# Side-chain requirements of a minibinder against FliT

The binder covered a largely helical surface of the protein FliT, where a hydrophobic patch around a tryptophan and a separate leucine patch lay among many acidic side chains. All structures and outcomes here were computed from a model and, however plausible, were never verified by measurement.

Target sequence: MKTYAELNSLLVDDYLDLLNIAKQLGDEEWKDAILQALKEEVDANHHVDSTEVRQDLWNQFEDINEQMHELLLQLKQAEHPEEKEQIIELIWGLKIDRHAITRKLETMSRASAGAHKG

Starting binder, 92 residues: EREVVEYFKGLLVEVAERYAPPKDAEDVARHVREIERAKSLDELISAVIATIRFFFLKDGLPRERSRFARLMLRVLRLMFRSQRRLRRAAAA

Modelled complex:
């Protein structure tokens, strides 16, 4: 029950983000479709399989590592200081995003063994 | 800003190449063309939102079949963070 609710909240966050976007656009058709999909997600799946969510997070982690590798190669090839500075900023952004993914993965692991604070 | 836009375009094209459903290849190509046409982060965000909306209305967001749309949403979240940083820098 607790594990289902925590994993389901990750998927619900995706739907809520889309709902907020649709509201900002004034898109009633998309809003109604999102609300229906959210209702079905809450009602239909009593036992959410966390493997899909965890795999998606690991795929993002791996993609970030690949992008960092490419940016590091671009940094070595960069000739202009402004180009180097921009590449360094992108690498820092990826490090922050990778850390956030790591925290989410840790939260999911702790939810399997116990409640996560915070 | 231009380097950030080209970086996110690369991510979005890779997501499309790796995860787009083969049955939707024509639709994906159309949306990728609009993504590649974007010249600002705001334009790119708008193009990605339109892509997510299109595939959401077409197929929904089922866990096992909407990996493409969900990955696009994750990249969109990163783009929103960059948009806020660029707007703060422009206001300074």
């Amino acid at each position: 029950m607790k594990t289902y609710a925590e994993l389901n909240s990750l998927l619900v966050d995706d739907y809520l983000d889309l709902l907020n976007i649709a509201k900002q656009l004034g898109d009633e058709e998309w809003k109604d479709a999102i609300l229906q999909a959210l209702k079905e997600e809450v009602d239909a799946n009593h036992h959410v399989d966390s493997t899909e969510v965890r795999q998606d997070l690991w795929n993002q982690f791996e993609d970030i590592n690949e992008q960092m590798h490419e940016l590091l190669l671009q940094l070595k090839q960069a000739e202009h200081p402004e180009e180097k500075e921009q590449i360094i900023e992108l690498i820092w952004g990826l490090k922050i995003d990778r850390h956030a993914i790591t925290r989410k993965l840790e939260t999911m692991s702790r939810a399997s063994a116990g409640a996560h604070k915070g | 800003e231009r380097e950030v836009v080209e970086y996110f375009k690369g991510l979005l094209v890779e997501v499309a190449e790796r995860y787009a459903p083969p049955k939707d290849a024509e639709d994906v190509a159309r949306h990728v063309r609009e993504i590649e046409r974007a010249k600002s982060l705001d334009e790119l965000i708008s193009a990605v939102i339109a892509t997510i909306r299109f595939f959401f209305l077409k197929d929904g967001l089922p866990r096992e079949r909407s990996r493409f749309a969900r990955l696009m949403l994750r990249v969109l979240r990163l783009m929103f963070r960059s948009q806020r940083r660029l707007r703060r820098a422009a206001a300074a």

Each candidate was made from, and compared with, the best design at that point, called the reference.

## Arg77 to Tyr

With Arg77 to Tyr, predicted affinity fell below that of the reference, here the starting design. On binder helix 4, Arg77 had formed salt bridges with target Asp14 and Asp17. The candidate could not be placed reliably, perhaps because neutral tyrosine could not balance those acids. Arg77 stayed.

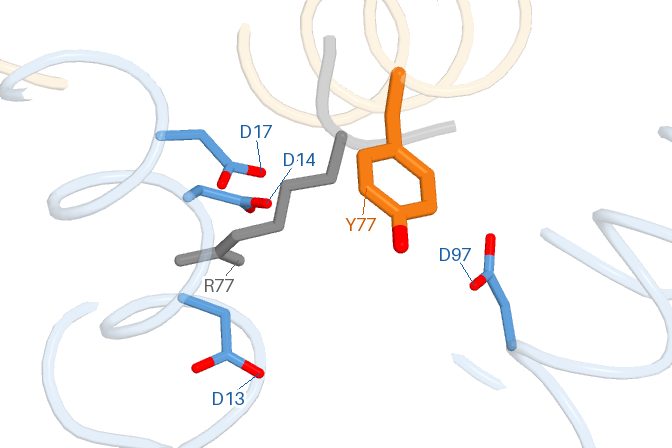
Binder Arg77 to Tyr near target Asp13, Asp14, Asp17 and Asp97, with the old side chain gray, the new one orange and target residues blue. Dashes in these pictures mark polar contacts in a single prediction; the description keeps to bonds found in a majority of the models.

## Val4 to Ile and Leu76 to Gly

Taking on Val4 to Ile and Leu76 to Gly was predicted to cost binding. Binder Val4, on helix 1, had rested against target Gln86, while binder Leu76, on helix 4, grazed target Ile21. No dependable pose emerged, and the pair was dropped. Glycine may have destabilized the helix, though its effect was not isolated.

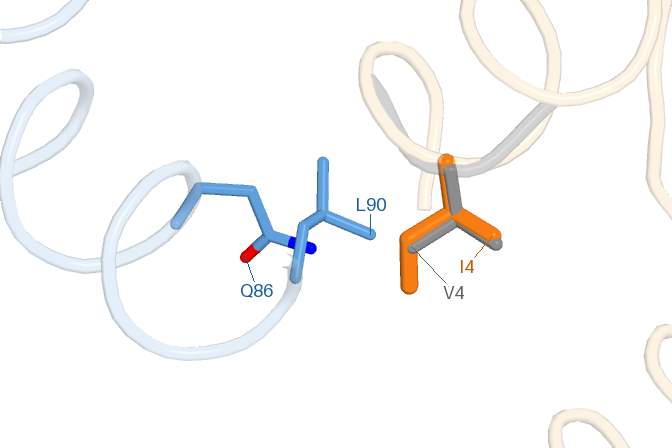
Binder Val4 to Ile, overlaid on the reference pose, with target Gln86 and Leu90.

## Arg63 to Pro

There was reason to expect that Arg63 to Pro made binding neither stronger nor weaker. On binder helix 4, proline gave up the salt bridge to target Glu41 and found no lasting partner. As the pose shifted, binder Arg18 lost target Glu66 and binder Leu78 met target Leu90, possibly in compensation. The reference stood.

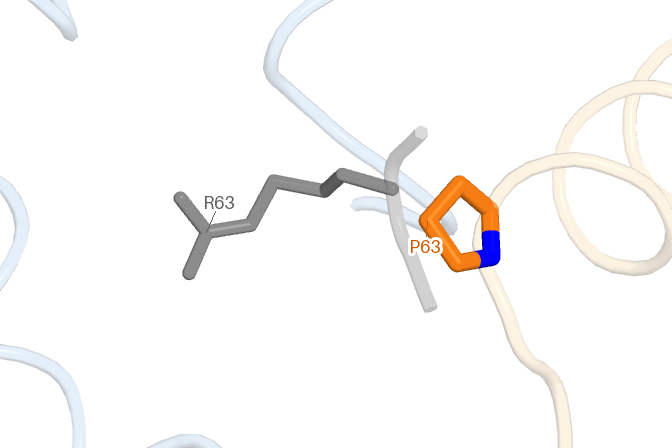
Binder Arg63 to Pro, with the earlier binder overlaid on the candidate's pose.

## Val4 to Trp and Arg53 to Tyr

Computed affinity diminished with Val4 to Trp and Arg53 to Tyr. On binder helix 3, Arg53 had paired with target Asp27 and Glu29 while lying against target Trp30. The candidate's placement was uncertain, and either the missing charge or added bulk beside target Gln86 could have been responsible. Neither mutation was kept.

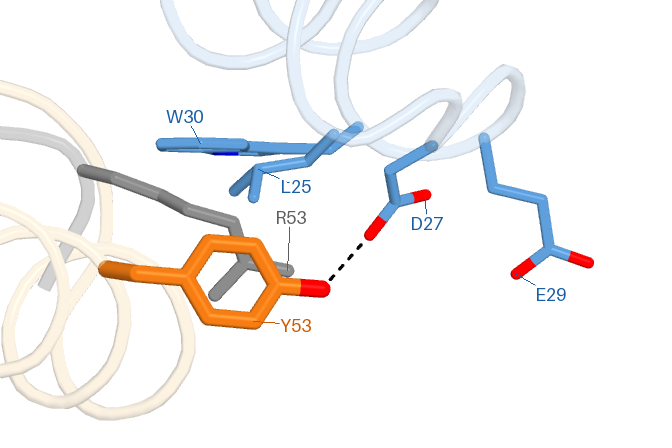
Binder Arg53 to Tyr beside target Leu25, Asp27, Glu29 and Trp30.

## Glu3 to Ile and Ser66 to Lys

When the binder took on Glu3 to Ile and Ser66 to Lys, the result was a large improvement in predicted binding. On helix 1, binder Glu3 had only brushed target Gln86, whereas isoleucine packed against target Glu83. On helix 4, binder Ser66 had lacked a stable partner, whereas lysine lay along target Ser9 and Leu10 and formed a salt bridge with target Glu41.

The pose also shifted, bringing binder Ile52 onto target Leu18 and moving binder Leu57 from target Trp30 to Glu29. Removing an acid and adding a base plausibly suited this negative surface, but the credit could not be divided. This candidate became the reference.

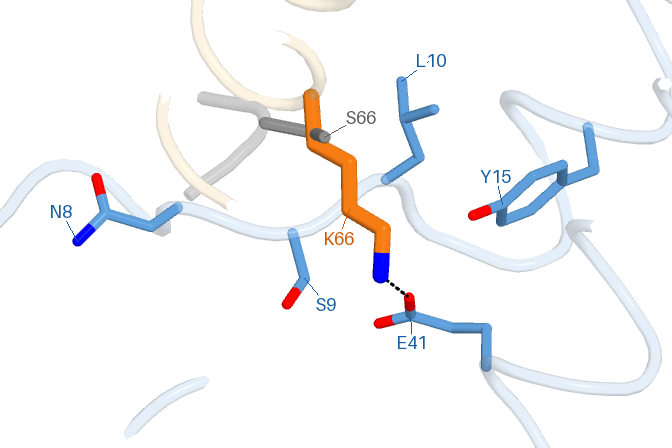
Binder Ser66 to Lys among target Asn8, Ser9, Leu10, Tyr15 and Glu41.

## Leu57 to Phe and Leu73 to Ser

Leu57 to Phe with Leu73 to Ser was expected to make binding far weaker. Binder Leu57, on helix 3, had touched target Glu29, and binder Leu73, on helix 4, had covered target Asp14 and Leu18. Without a trustworthy pose, crowding by the ring and lost nonpolar cover remained conjectures. Both leucines stayed.

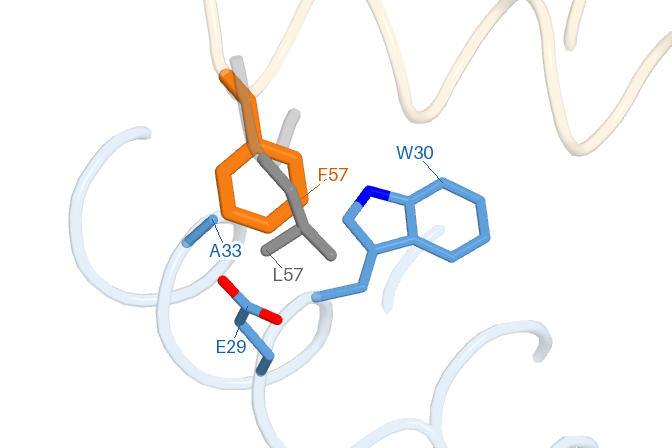
Binder Leu57 to Phe near target Glu29, Trp30 and Ala33.

## Ile49 to Leu and Arg53 to Lys

Modelled affinity declined with Ile49 to Leu and Arg53 to Lys, both on binder helix 3. Leucine preserved the contacts with target Ile21 and Trp30. Lysine held target Asp27 and Trp30 but lost the salt bridge to Glu29, suggesting that arginine's broader charged group spanned these acids better. The leucine's shape might also have mattered, and the pair was set aside.

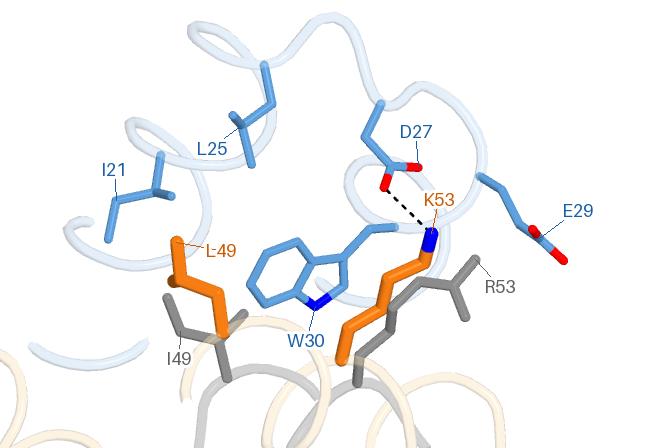
Binder Ile49 to Leu and Arg53 to Lys with target Ile21, Asp27, Glu29 and Trp30.

## Ile52 to Arg

Adopting Ile52 to Arg meant a large predicted loss of binding. On binder helix 3, Ile52 had nestled against target Leu18 and Trp30, and with arginine the model found no convincing arrangement. Burying a long, charged side chain in this hydrophobic patch was the likely penalty. Ile52 stayed.

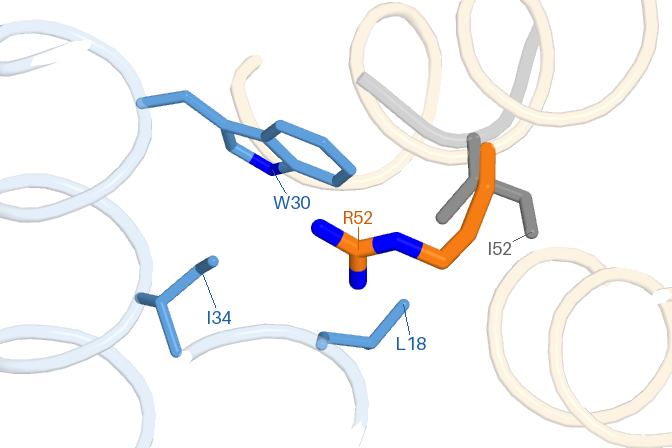
Binder Ile52 to Arg, overlaid on the reference pose, with target Leu18, Trp30 and Ile34.

## Tyr19 to Met

There was reason to expect weaker binding from Tyr19 to Met. On binder helix 1, the tyrosine had only skimmed target Glu6, and methionine made no consistent contact. So marginal an interaction did not explain the result. Tyr19 was retained.

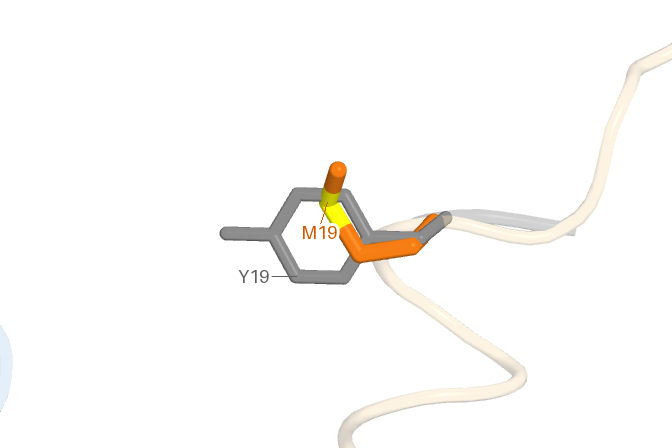
Binder Tyr19 to Met, with the earlier binder overlaid on the candidate's pose.

## Leu11 to Gln

With Leu11 to Gln, predicted affinity improved over the reference. On binder helix 1, leucine had scarcely reached target Gln67, whereas glutamine hydrogen-bonded to it and leaned on target Met1. An amide probably matched this polar neighbor better than a hydrocarbon did. Hydrogen bonds also appeared elsewhere, including one from binder Arg67 to target Asn8. The candidate became the reference.

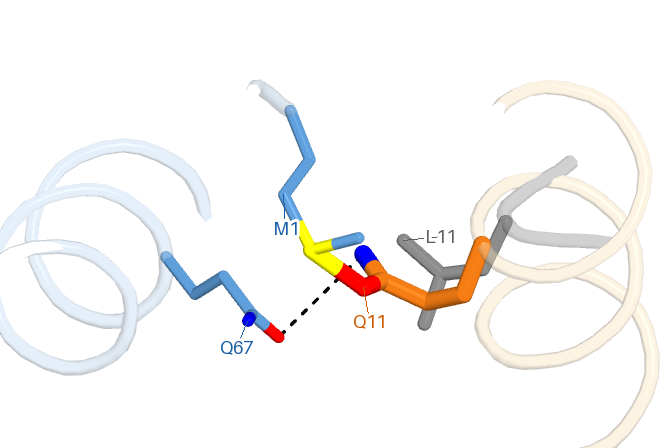
Binder Leu11 to Gln beside target Met1 and Gln67.

## Arg67 to His and Arg85 to Ile

Introducing Arg67 to His and Arg85 to Ile, both on binder helix 4, resulted in a loss of computed binding. Histidine traded the hydrogen bond to target Asn8 for contact with target Glu6. Isoleucine still touched target Glu89 but lost the salt bridge to it and the contact with target Trp92. Reduced positive charge was a plausible cause, and both arginines stayed.

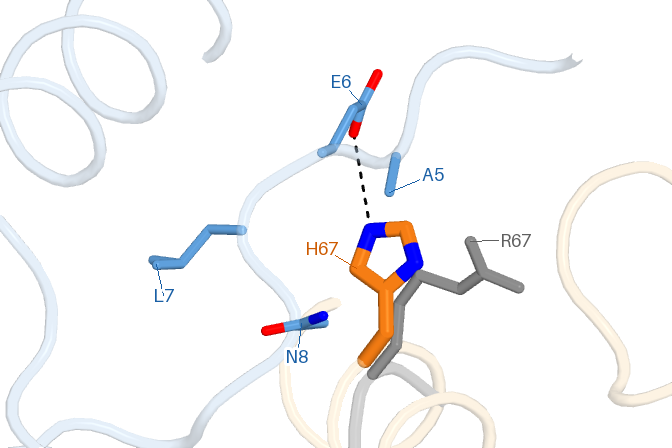
Binder Arg67 to His near target Ala5, Glu6, Leu7 and Asn8.

## Tyr7 to Val and Phe80 to Asp

Tyr7 to Val with Phe80 to Asp was expected to weaken binding. On helix 1, binder Tyr7 had covered target Leu71 and Leu90 and hydrogen-bonded to target Gln67, but valine met only target Glu70. On helix 4, aspartate lost the phenylalanine's contact with target Ile21. Poorer hydrophobic packing probably contributed, and neither mutation was carried forward.

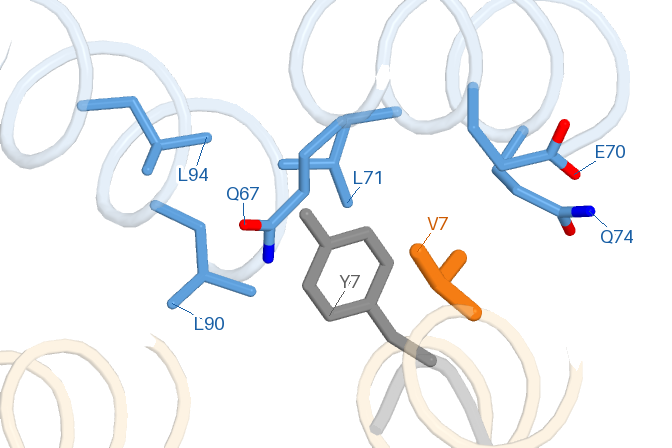
Binder Tyr7 to Val with target Gln67, Glu70, Leu71 and Leu90.

## Phe56 to Tyr and Leu73 to Tyr

Predicted affinity dropped far below the reference with Phe56 to Tyr and Leu73 to Tyr. On helix 3, binder Tyr56 remained among target Tyr15, Leu18, Trp30, Ile34 and Ala37, exchanging target Leu10 for Ala33. Binder Tyr73 kept the leucine's partners and added a hydrogen bond to target Asp17. These contacts did not account for so large a loss, though a buried hydroxyl or excess bulk might have. The pair was dropped.

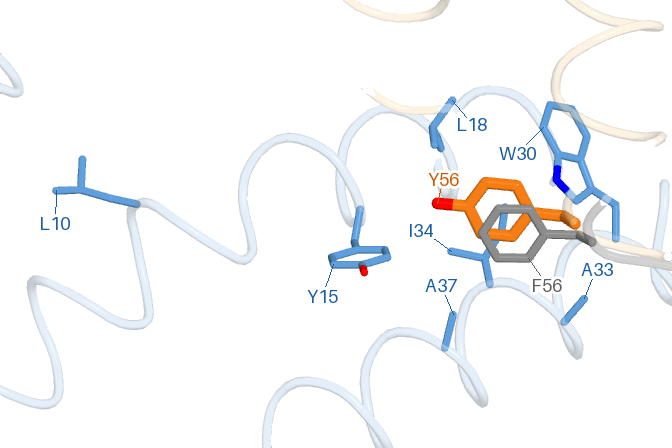
Binder Phe56 to Tyr among target Tyr15, Leu18, Trp30, Ile34 and Ala37.

## Arg53 to Tyr and Arg74 to Tyr

Taking on Arg53 to Tyr and Arg74 to Tyr brought a modelled loss of binding. Binder Tyr53 stayed against target Trp30 and hydrogen-bonded to target Asp27, but the salt bridges were gone. On binder helix 4, position 74 switched from target Gln60 to Tyr4. Neutral rings seemed poor substitutes for charge on this acidic surface, and the reference stood.

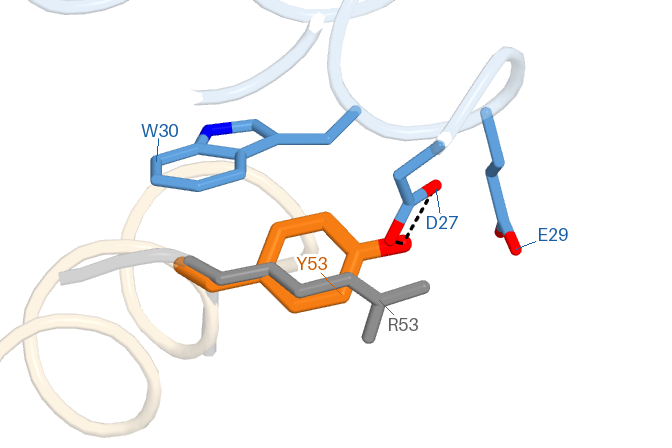
Binder Arg53 to Tyr beside target Asp27, Glu29 and Trp30.

## Ala69 to Ile and Leu78 to Arg

There was reason to expect that Ala69 to Ile and Leu78 to Arg, both on binder helix 4, made binding stronger. Binder Leu78 had hardly reached target Asp97, whereas arginine formed salt bridges with target Asp63 and Asp97 and lay against target Leu94. Binder position 69 stayed peripheral, grazing target Leu10 and now Leu18. The contacts suggested a benefit from charge pairing, although neither mutation was tested alone. Both entered the reference.

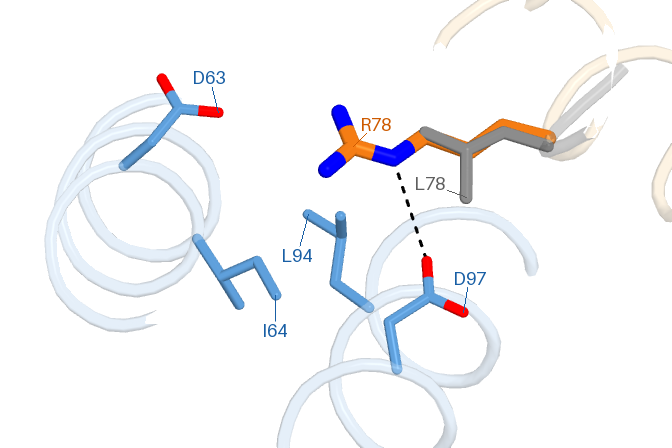
Binder Leu78 to Arg with target Asp63, Ile64, Leu94 and Asp97.

## Leu57 to Ile and Leu76 to Tyr

Computed affinity was roughly retained with Leu57 to Ile and Leu76 to Tyr. Binder Ile57 touched target Glu29 and Trp30 as leucine had. Binder Tyr76 settled onto target Ile21, which leucine had only brushed, while binder Phe80 left it, so one ring may simply have replaced another. The reference was unchanged.

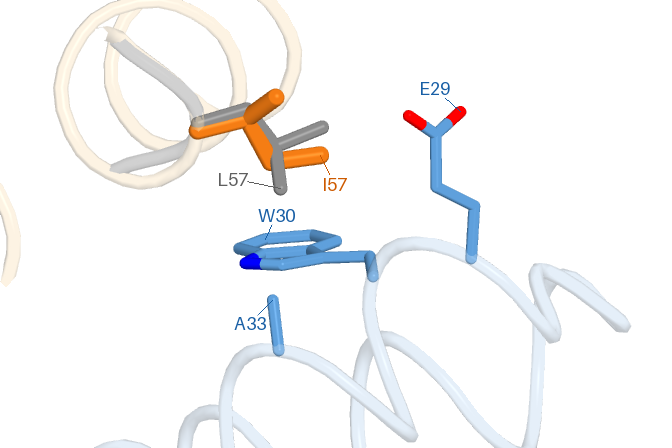
Binder Leu57 to Ile near target Glu29, Trp30 and Ala33.

## Tyr7 to Gly

When the binder took on Tyr7 to Gly, the predicted loss of binding was large. The ring had spanned target Leu71 and Leu90, while glycine made only faint contact with the latter. Nearby, binder Val4 lost target Leu90 and binder Gln11 its hydrogen bond to target Gln67. Glycine probably both uncovered the leucine patch and loosened helix 1. Tyr7 stayed.

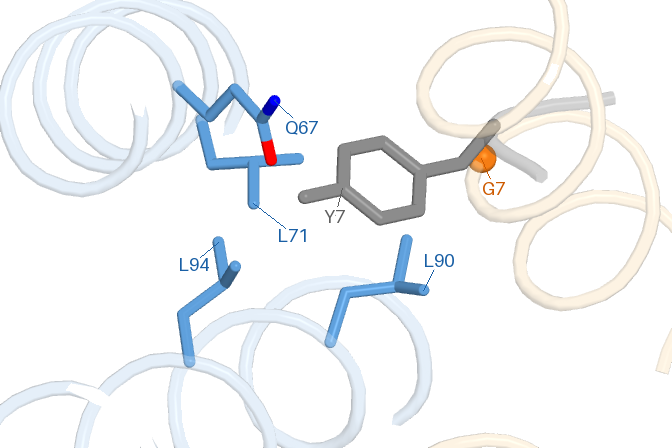
Binder Tyr7 to Gly with target Gln67, Leu71, Leu90 and Leu94.

## Ile69 to Glu and Phe80 to Leu

Ile69 to Glu with Phe80 to Leu was expected to leave binding about the same. Binder Glu69 still grazed target Leu10, and binder Leu80 lost the contact with target Ile21. Both positions appeared tolerant, and even the loss of binder Lys66's salt bridge to target Glu41 carried no evident net cost. The pair was not adopted.

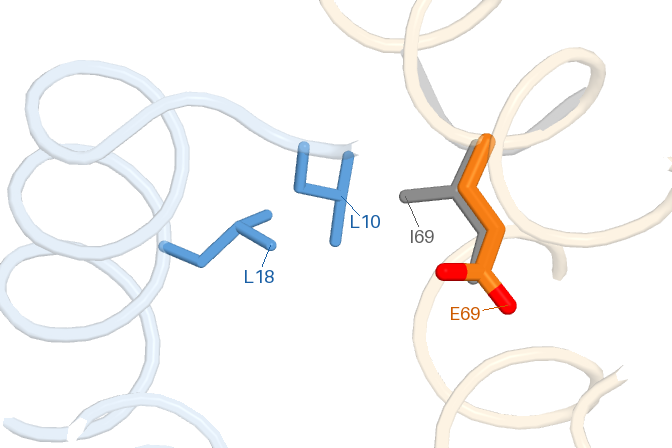
Binder Ile69 to Glu near target Leu10 and Leu18.

## Tyr7 to Trp and Leu71 to Val

With binder Tyr7 to Trp and Leu71 to Val, predicted affinity held near the reference. Tryptophan preserved the packing against target Leu71 and Leu90 and also reached target Gln67 and Glu70, suggesting that either large ring could serve. On binder helix 4, valine touched target Glu6 as leucine had. Neither mutation was kept.

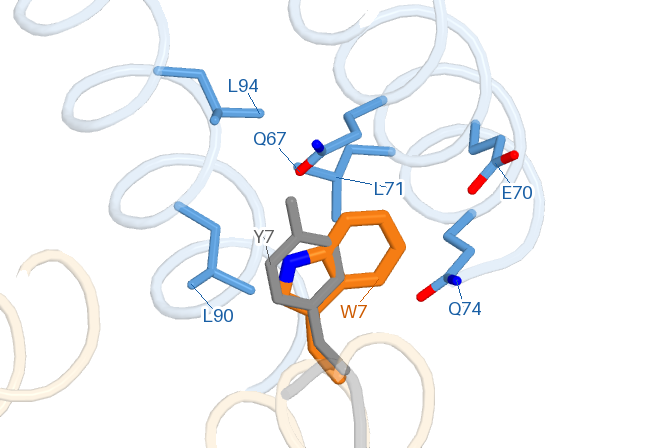
Binder Tyr7 to Trp with target Gln67, Glu70, Leu71 and Leu90.

## The resulting design and what FliT wanted

The best design carried Glu3 to Ile, Leu11 to Gln, Ser66 to Lys, Ala69 to Ile and Leu78 to Arg. It was predicted to bind far better than the start, with a confidently modelled interface.

Final sequence: ERIVVEYFKGQLVEVAERYAPPKDAEDVARHVREIERAKSLDELISAVIATIRFFFLKDGLPRERKRFIRLMLRVLRRMFRSQRRLRRAAAA

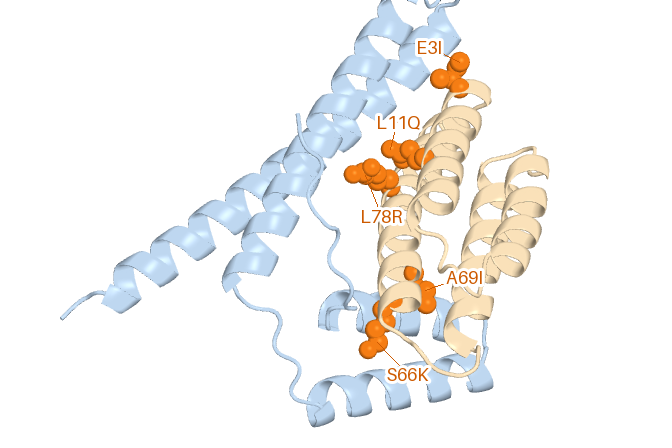
The final complex, with FliT pale blue, the binder pale orange and side chains that differ from the start as orange spheres.

The predictions favored nonpolar side chains over the patch around target Leu18, Ile21 and Trp30, supplied by binder Ile49, Ile52, Phe56 and Leu73. Over target Leu71 and Leu90 they favored a large aromatic at binder position 7, either tyrosine or tryptophan, with binder Gln11 hydrogen-bonding alongside. Around these patches they favored positive charge: binder arginines 53, 77, 78 and 85 paired with target acids, and binder Lys66 helped in combination with Ile3. Binder positions 63, 69, 71 and 80 tolerated some variation.

The clearest predicted liabilities in the binder were arginine at 52, glycine at 7, tyrosine at 77 and, for unclear reasons, methionine at 19. Paired mutations also argued, less directly, against replacing Arg53, placing hydroxyl-bearing side chains at 56 and 73, or stripping further arginines from helix 4 where they engaged the target.